Tuning an antibody Fv against a Limnohabitans transcriptional activator domain-containing protein

The surface this Fv covers is mostly helical, with exposed leucines set among glutamines and a few charged side chains. It belongs to a bacterial transcriptional activator domain-containing protein from an unclassified Limnohabitans.

The target sequence, possibly just one domain of that protein: MTSLYQAMLSQAVSGQMLSMRDVSQFSAGEIRQTLADLVAANRIDLANALAAAGQSLYPESEDILAISALLAEIQQDWTTAEDMLRKLVETQGDAATPFTWRHLIRVLRCQCEPGKAMLAAQQALTQHPQDDLLREELLSLQDLVSDQLPVEASRQMH

The starting Fv: VH: QVQLQQSAAELARPGASVKMSCKASGYTFTKYNMHWIKQRPGQGLEWIGYIIPAVDYTEYNQKFRDKTTLTADKSSSTAYMQLSSLTSEDSAVYYCAREDVLPFLLDYWGQGTLVTVSA VL: QAVVTQESALTTSPGETVTLTCRSSTGAVTTSHAANWVQEKPDHLFTGLIGGTSKRAPGVPARFSGSLIGDKAALTITGAQTEDEAIYFCALRYFTYSVFGGGTKLTVL

This is the structural model for those sequences.
Amino acid sequence: MTSLYQAMLSQAVSGQMLSMRDVSQFSAGEIRQTLADLVAANRIDLANALAAAGQSLYPESEDILAISALLAEIQQDWTTAEDMLRKLVETQGDAATPFTWRHLIRVLRCQCEPGKAMLAAQQALTQHPQDDLLREELLSLQDLVSDQLPVEASRQMH
Amino acid sequence: QVQLQQSAAELARPGASVKMSCKASGYTFTKYNMHWIKQRPGQGLEWIGYIIPAVDYTEYNQKFRDKTTLTADKSSSTAYMQLSSLTSEDSAVYYCAREDVLPFLLDYWGQGTLVTVSA
Amino acid sequence: QAVVTQESALTTSPGETVTLTCRSSTGAVTTSHAANWVQEKPDHLFTGLIGGTSKRAPGVPARFSGSLIGDKAALTITGAQTEDEAIYFCALRYFTYSVFGGGTKLTVL
Repeated sequence: MTSLYQAMLSQAVSGQMLSMRDVSQFSAGEIRQTLADLVAANRIDLANALAAAGQSLYPESEDILAISALLAEIQQDWTTAEDMLRKLVETQGDAATPFTWRHLIRVLRCQCEPGKAMLAAQQALTQHPQDDLLREELLSLQDLVSDQLPVEASRQMH
Repeated sequence: QVQLQQSAAELARPGASVKMSCKASGYTFTKYNMHWIKQRPGQGLEWIGYIIPAVDYTEYNQKFRDKTTLTADKSSSTAYMQLSSLTSEDSAVYYCAREDVLPFLLDYWGQGTLVTVSA
Repeated sequence: QAVVTQESALTTSPGETVTLTCRSSTGAVTTSHAANWVQEKPDHLFTGLIGGTSKRAPGVPARFSGSLIGDKAALTITGAQTEDEAIYFCALRYFTYSVFGGGTKLTVL
């Protein structure tokens, strides 16, 4: 448990808010670990507050982007999760892993955005042309969209 | 026998709009992307953008974003490109090309549509 | 926006091996750029040869191969033939957009 974690719990009891100056004394890694601990303790209210401060202090940190996406996903805030994951992919650049890409694709599917999901799968395969799971993801998305063909095209499927 | 058959040449005046077509045959239209490419006389190729017909998603070269509109009609397996506010700089041959996304491969090209813009 | 650079012209002879290159202004060409090679023959006849750096399109002769050499994408023609005289364009993908090179005129004498 970090000293930031204890300060966050003390804030909840006292009702006094930690200042941005107080949070700025901690690294992105310490904020990420504290966020993970708050989530494990089911203190989503405190996690949201700390995540907002972390994003303000460290807007390009992979640690902050990754944990913020998870926090948003846990709350089914798919739009925020997508925003964080897109920034993470951009920050990682050529080092973006198939895991990060599949995470983004899943979040896009949960938003019922098959077009965006298909584009993300195609972009991921540009970077990872030999990844079998990404290939299966693209094929699955293609089949899903093709099964909703217009009336004229449905006659070709008997 | 994949084929991309493009529409006939266009003669237009400055300020007008033209819409050209690219009819695909010999494959499942919705499983591939369609790219559009410009070639001015005696010059190289310039990428305009693409459409994902399965989901009507488009991406454009920034230079062409205000100039072009890409659409597709899945029922007729036809992609369209509209050019607006024509100038002499738009006089070129325009190509459609199919993208196989596993991997990125522009394998089949249409024969081209000539657009001539004259005052 | 990125600039893609190719040799303006190359000359070879039948039976020789020739390599065309494709350079990116942004740095080294990687498999993520998914290098594409397209052949233009007279009367605006375009044929896709190579995509995804190294995958041949259906029906393309085996003498055409794609690879990465140093920081560049490369198209190698092993045993060039007189019908290979053409203009060769490369294209590199930069996430959401693509850029064509200026093209290489290959002469086979």

HC and LC mark the binder's heavy and light chains, each numbered sequentially, and residues without a chain label are the target's. All structures here are predicted, and each outcome comes from comparing modelled interfaces rather than from measurement.

Round 1 combines HC L102K with LC A34S, and it underperforms the starting design in silico. HC L102, in CDR-H3, lies against R135, L138 and L139, while LC A34 has no consistent partner. The variant cannot be placed reliably, so its contacts are unknown. Lysine plausibly suits neither the greasy leucines nor the positive arginine, though the LC replacement may also contribute. The start remains the incumbent.

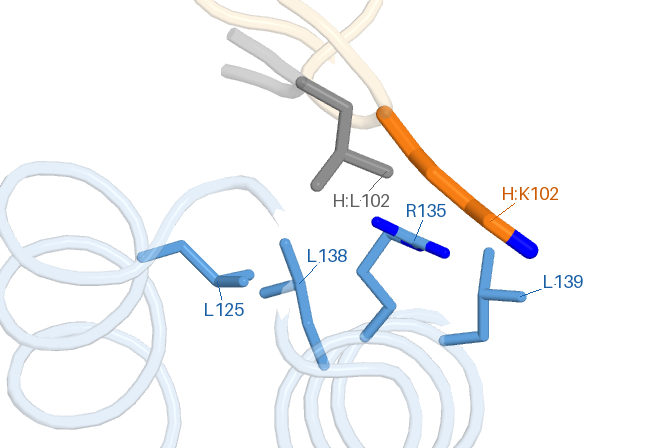
HC L102K beside target L125, R135, L138 and L139, with the old side chain gray, the new one orange and target residues blue. Dashes in these pictures mark polar contacts in a single prediction; the description keeps to bonds found in a majority of the models.

Round 2 tries LC S32W with LC R93S and comes out about level in silico. In CDR-L1, the serine touches Q127, whereas tryptophan spreads over V89, E90, G93, W101 and Q123, with a backbone hydrogen bond to Q123. In CDR-L3, LC R93 rests on T126, but its replacement only grazes Q123. The Fv shifts, moving HC Y57 from L119 to G115 and K116 and costing HC K31 its backbone hydrogen bond to Q142. Gains and losses seem to cancel, and the incumbent stays.

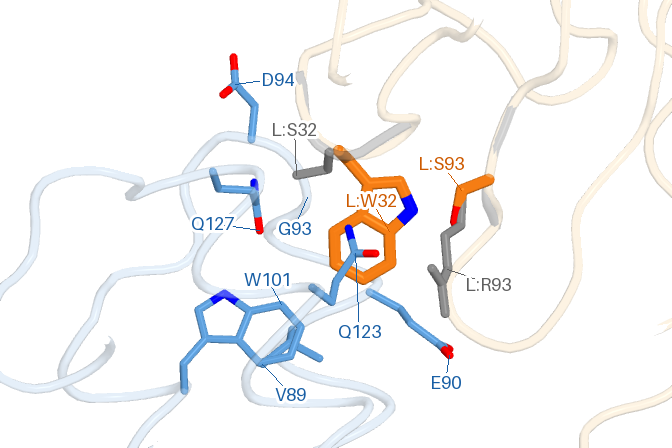
LC S32W and LC R93S near target E90, W101, Q123 and Q127, with the old binder overlaid on the new pose.

With LC T31W and LC A34H, round 3 underperforms in silico. LC T31 only brushes T126 and LC A34 makes no lasting contact, so there is little direct interaction to lose. No dependable pose emerges, and the contacts leave the result unexplained. Larger rings may simply crowd CDR-L1.

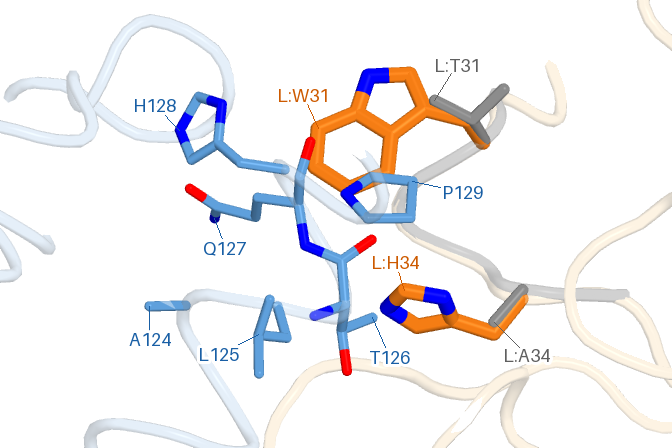
LC T31W and LC A34H overlaid on the earlier pose, beside target A124 through P129.

Round 4 pairs HC K31N with HC E59G and also underperforms in silico. HC K31, in CDR-H1, forms a salt bridge with D143 and a backbone hydrogen bond to Q142, while HC E59 has no regular partner. The variant's placement is uncertain, but neutral asparagine cannot keep a salt bridge, and glycine could loosen CDR-H2.

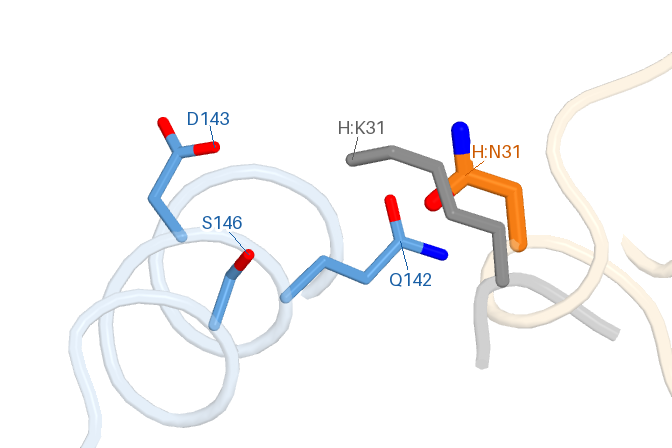
HC K31N with target Q142, D143 and S146.

In round 5, HC I52R plus LC S32I underperforms the incumbent in silico. HC I52, in CDR-H2, skims M118, L119 and Q122, and LC S32 meets Q127. The prediction settles on no clear arrangement afterward. A long, charged arginine may be awkward beside methionine and leucine, although its effect cannot be separated from the LC replacement.

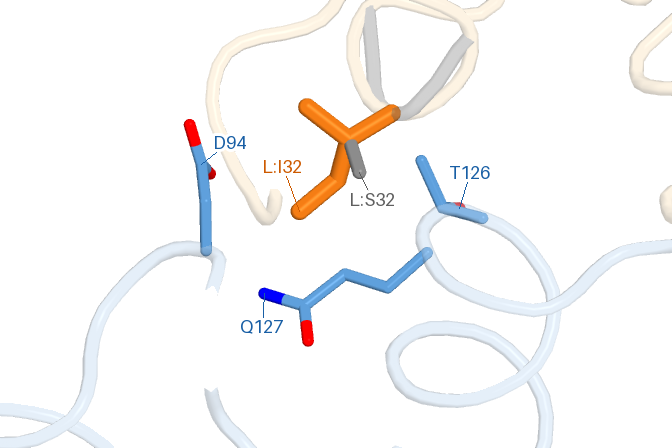
LC S32I overlaid on the earlier pose, with target D94, T126 and Q127.

Round 6 brings HC V55I and LC S32K, and the pair outperforms the incumbent in silico. HC V55, in CDR-H2, sits against G115, and isoleucine, one carbon larger, also reaches M118 and V145. LC K32 keeps the Q127 contact and adds a hydrogen bond to the backbone of D94, in a target loop. Each replacement extends its reach while preserving the old contact, so either could account for the gain. Both are carried forward.

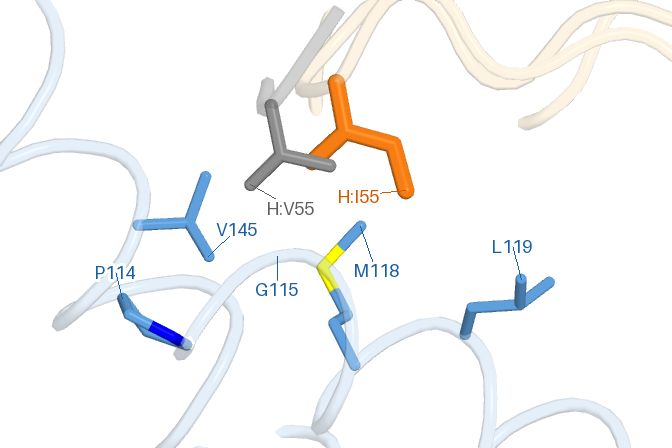
HC V55I among target P114, G115, M118, L119 and V145.

Round 7, HC L102T with LC T96Y, underperforms the new incumbent by a wide margin in silico. HC L102 now nestles among L125, R135, L138 and L139, while LC T96, in CDR-L3, hardly reaches Q123. There is no trustworthy pose to inspect. Threonine is probably too short and polar for that leucine patch, though the bulky tyrosine could also interfere.

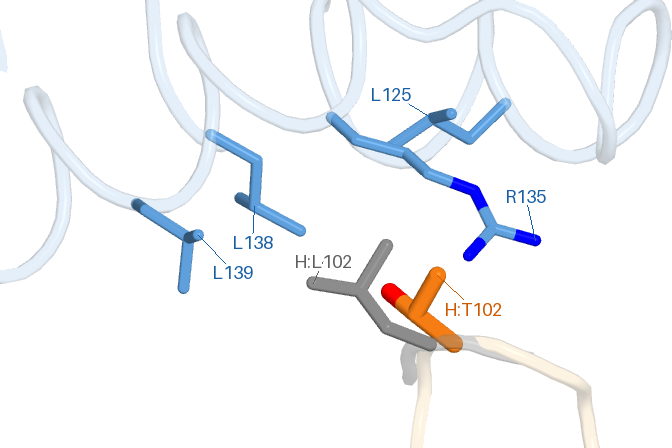
HC L102T overlaid on the earlier pose, with target L125, R135, L138 and L139.

HC I55Q and HC L102Q make up round 8, which heavily underperforms in silico. HC I55 covers G115, M118 and V145, and HC L102 covers the leucine patch. With polar amides at both sites, the Fv has no well-defined placement. Lysine, threonine and glutamine at HC 102 all accompany setbacks, which suggests a need for a hydrophobic side chain, although none is tested alone.

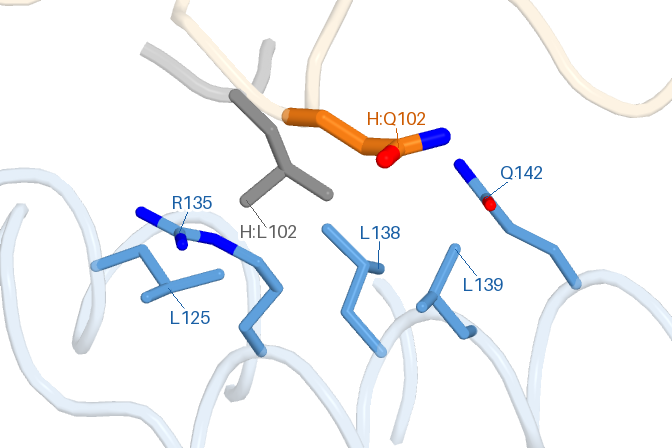
HC L102Q with target L125, R135, L138, L139 and Q142.

Round 9 introduces HC Y57S and LC F95E, and in silico it underperforms by a long way. HC Y57, in CDR-H2, leans on L119, which serine scarcely reaches. LC F95, in CDR-L3, lies against W101 and Q123, whereas glutamate puts a negative charge close to D94. Lost aromatic packing and charge repulsion are both likely costs.

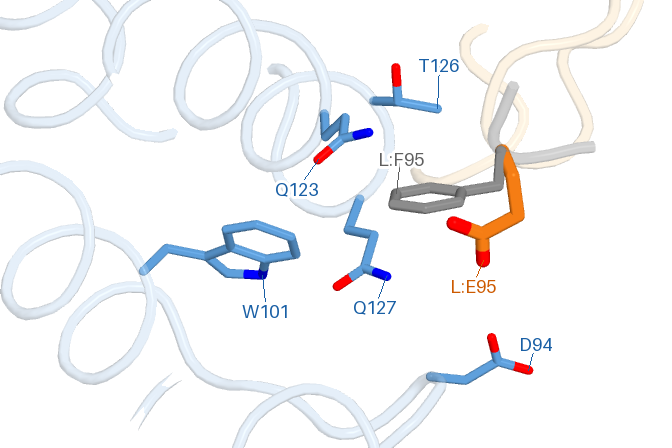
LC F95E with target D94, W101, Q123, T126 and Q127.

For round 10 the replacements are HC K31R and LC H33N, and the result outperforms the incumbent in silico. In the incumbent, HC K31 holds only its salt bridge to D143. Arginine keeps that, lies against Q142 and hydrogen bonds to it through both backbone and side chain. Its broad guanidinium group suits a neighboring acid and amide. LC 33 has no stable contact before or after, so arginine is the likelier contributor, though an indirect LC effect is possible. Both join the incumbent.

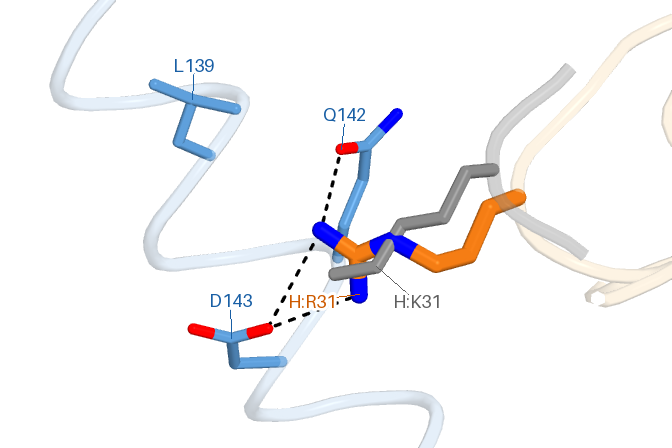
HC K31R with target L139, Q142 and D143.

Round 11 tests HC R31Q with HC V101T and sharply underperforms in silico. HC R31 engages Q142 and D143, and HC V101, in CDR-H3, presses on Q122 and L138. The variant's position is unresolved. Glutamine removes the charge that pairs with D143, much as asparagine does in round 4, and threonine swaps a methyl for a hydroxyl beside a leucine. Either could hurt.

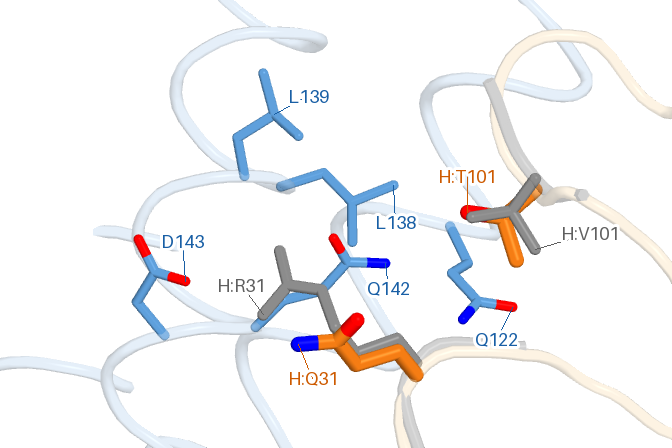
HC V101T and HC R31Q overlaid on the earlier pose, with target Q122, L138, Q142 and D143.

Combining HC I55Q with LC K32F, round 12 greatly underperforms in silico. Glutamine keeps the isoleucine's contacts with G115 and M118, adds P114 and V145, and hydrogen bonds to the backbones of G115 and L141. Phenylalanine trades the lysine's D94 and Q127 contacts for E90, W101 and Q123, including a backbone hydrogen bond to Q123. But the Fv moves. Although HC Y50 and HC I52 gain packing around L119, HC V101 loses L138, and HC L102 loses R135 and L138. The likely lesson is that richer local contacts need not repay a displaced CDR-H3.

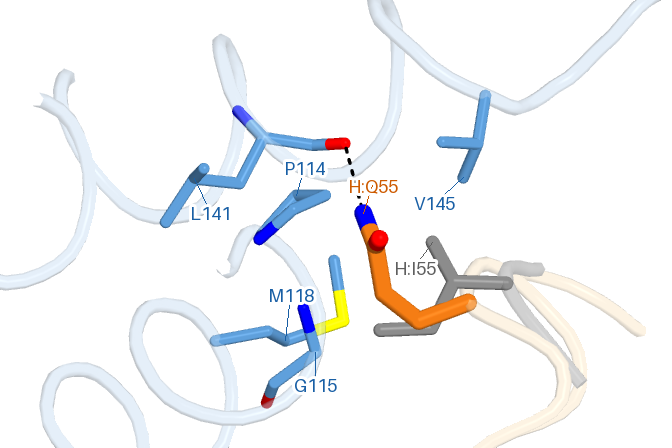
HC I55Q with target P114, G115, M118, L141 and V145, with the old binder overlaid on the new pose.

Round 13 makes HC Y57E and LC F95L, a pairing that strongly underperforms in silico. Glutamate gives up the tyrosine's hold on L119. LC F95 spans W101, Q123, T126 and Q127 in the incumbent, but leucine retains only Q123. A new hydrogen bond from LC R93 to T126 evidently does not compensate. As in round 9, both rings go together, so their separate importance is unknown.

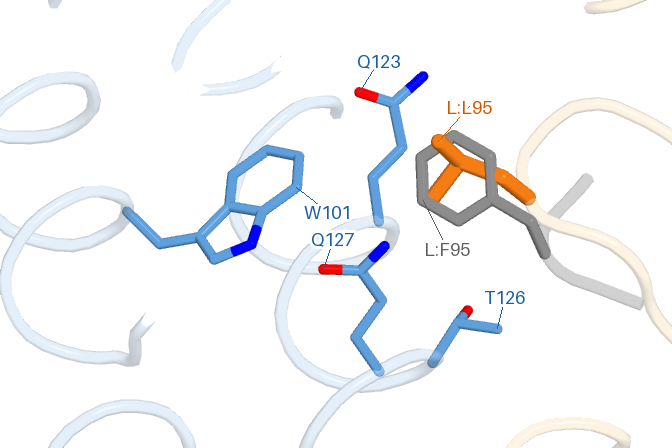
LC F95L with target W101, Q123, T126 and Q127.

In round 14, HC P103E with LC A34G outperforms the incumbent in silico. The CDR-H3 proline has no persistent target contact, while glutamate forms a salt bridge with R135. On either side, HC L102 gains a backbone hydrogen bond to R135 and HC F104 reaches P129. Charge pairing probably helps, and removing proline may let the loop settle. LC 34 still has no steady partner, so any contribution is presumably indirect. Both replacements are kept.

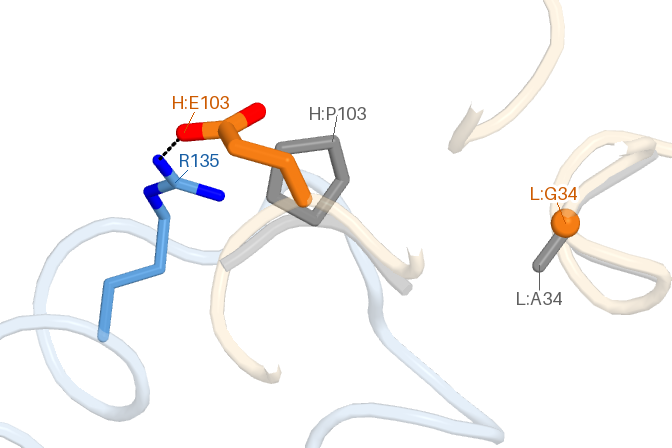
HC P103E and LC A34G, with target R135.

The round 14 design is the best overall, carrying HC K31R, V55I and P103E along with LC S32K, H33N and A34G. It far outperforms the start in silico, though its interface is predicted with only moderate confidence.

Its sequence: VH: QVQLQQSAAELARPGASVKMSCKASGYTFTRYNMHWIKQRPGQGLEWIGYIIPAIDYTEYNQKFRDKTTLTADKSSSTAYMQLSSLTSEDSAVYYCAREDVLEFLLDYWGQGTLVTVSA VL: QAVVTQESALTTSPGETVTLTCRSSTGAVTTKNGANWVQEKPDHLFTGLIGGTSKRAPGVPARFSGSLIGDKAALTITGAQTEDEAIYFCALRYFTYSVFGGGTKLTVL

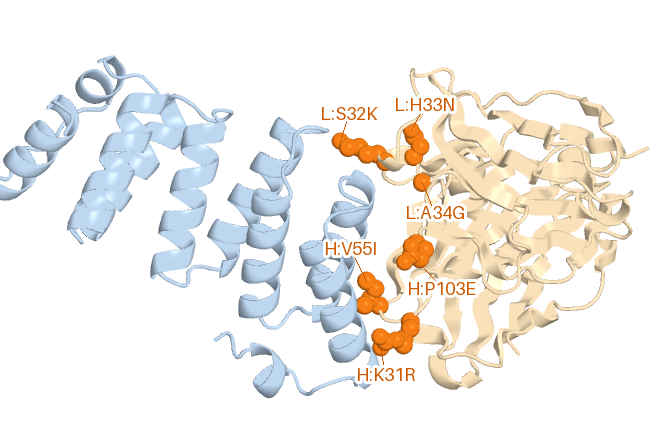
The final complex, with the target pale blue, the binder pale orange and side chains that differ from the start as orange spheres.

Against this target, the predictions favor a nonpolar core: leucine at HC 102 on L138 and L139, valine at HC 101 on Q122 and L138, and isoleucine at HC 55 on G115 and M118. They also favor aromatic rings at HC 57, over L119, and at LC 95, across W101 and Q123. Around these, they prefer matched polar groups: arginine at HC 31 for Q142 and D143, glutamate at HC 103 for R135, and lysine at LC 32 for the D94 backbone. HC N33 hydrogen bonds to Q122 and HC F104 covers L125, T126 and P129, but neither is varied.

Since the replacements all come in pairs, these preferences are inferences. With that caveat, the models argue against polar side chains in the core, stripping the rings, neutralizing HC 31, placing an acid near D94, and accepting new peripheral contacts that come with CDR-H3 slipping off L138.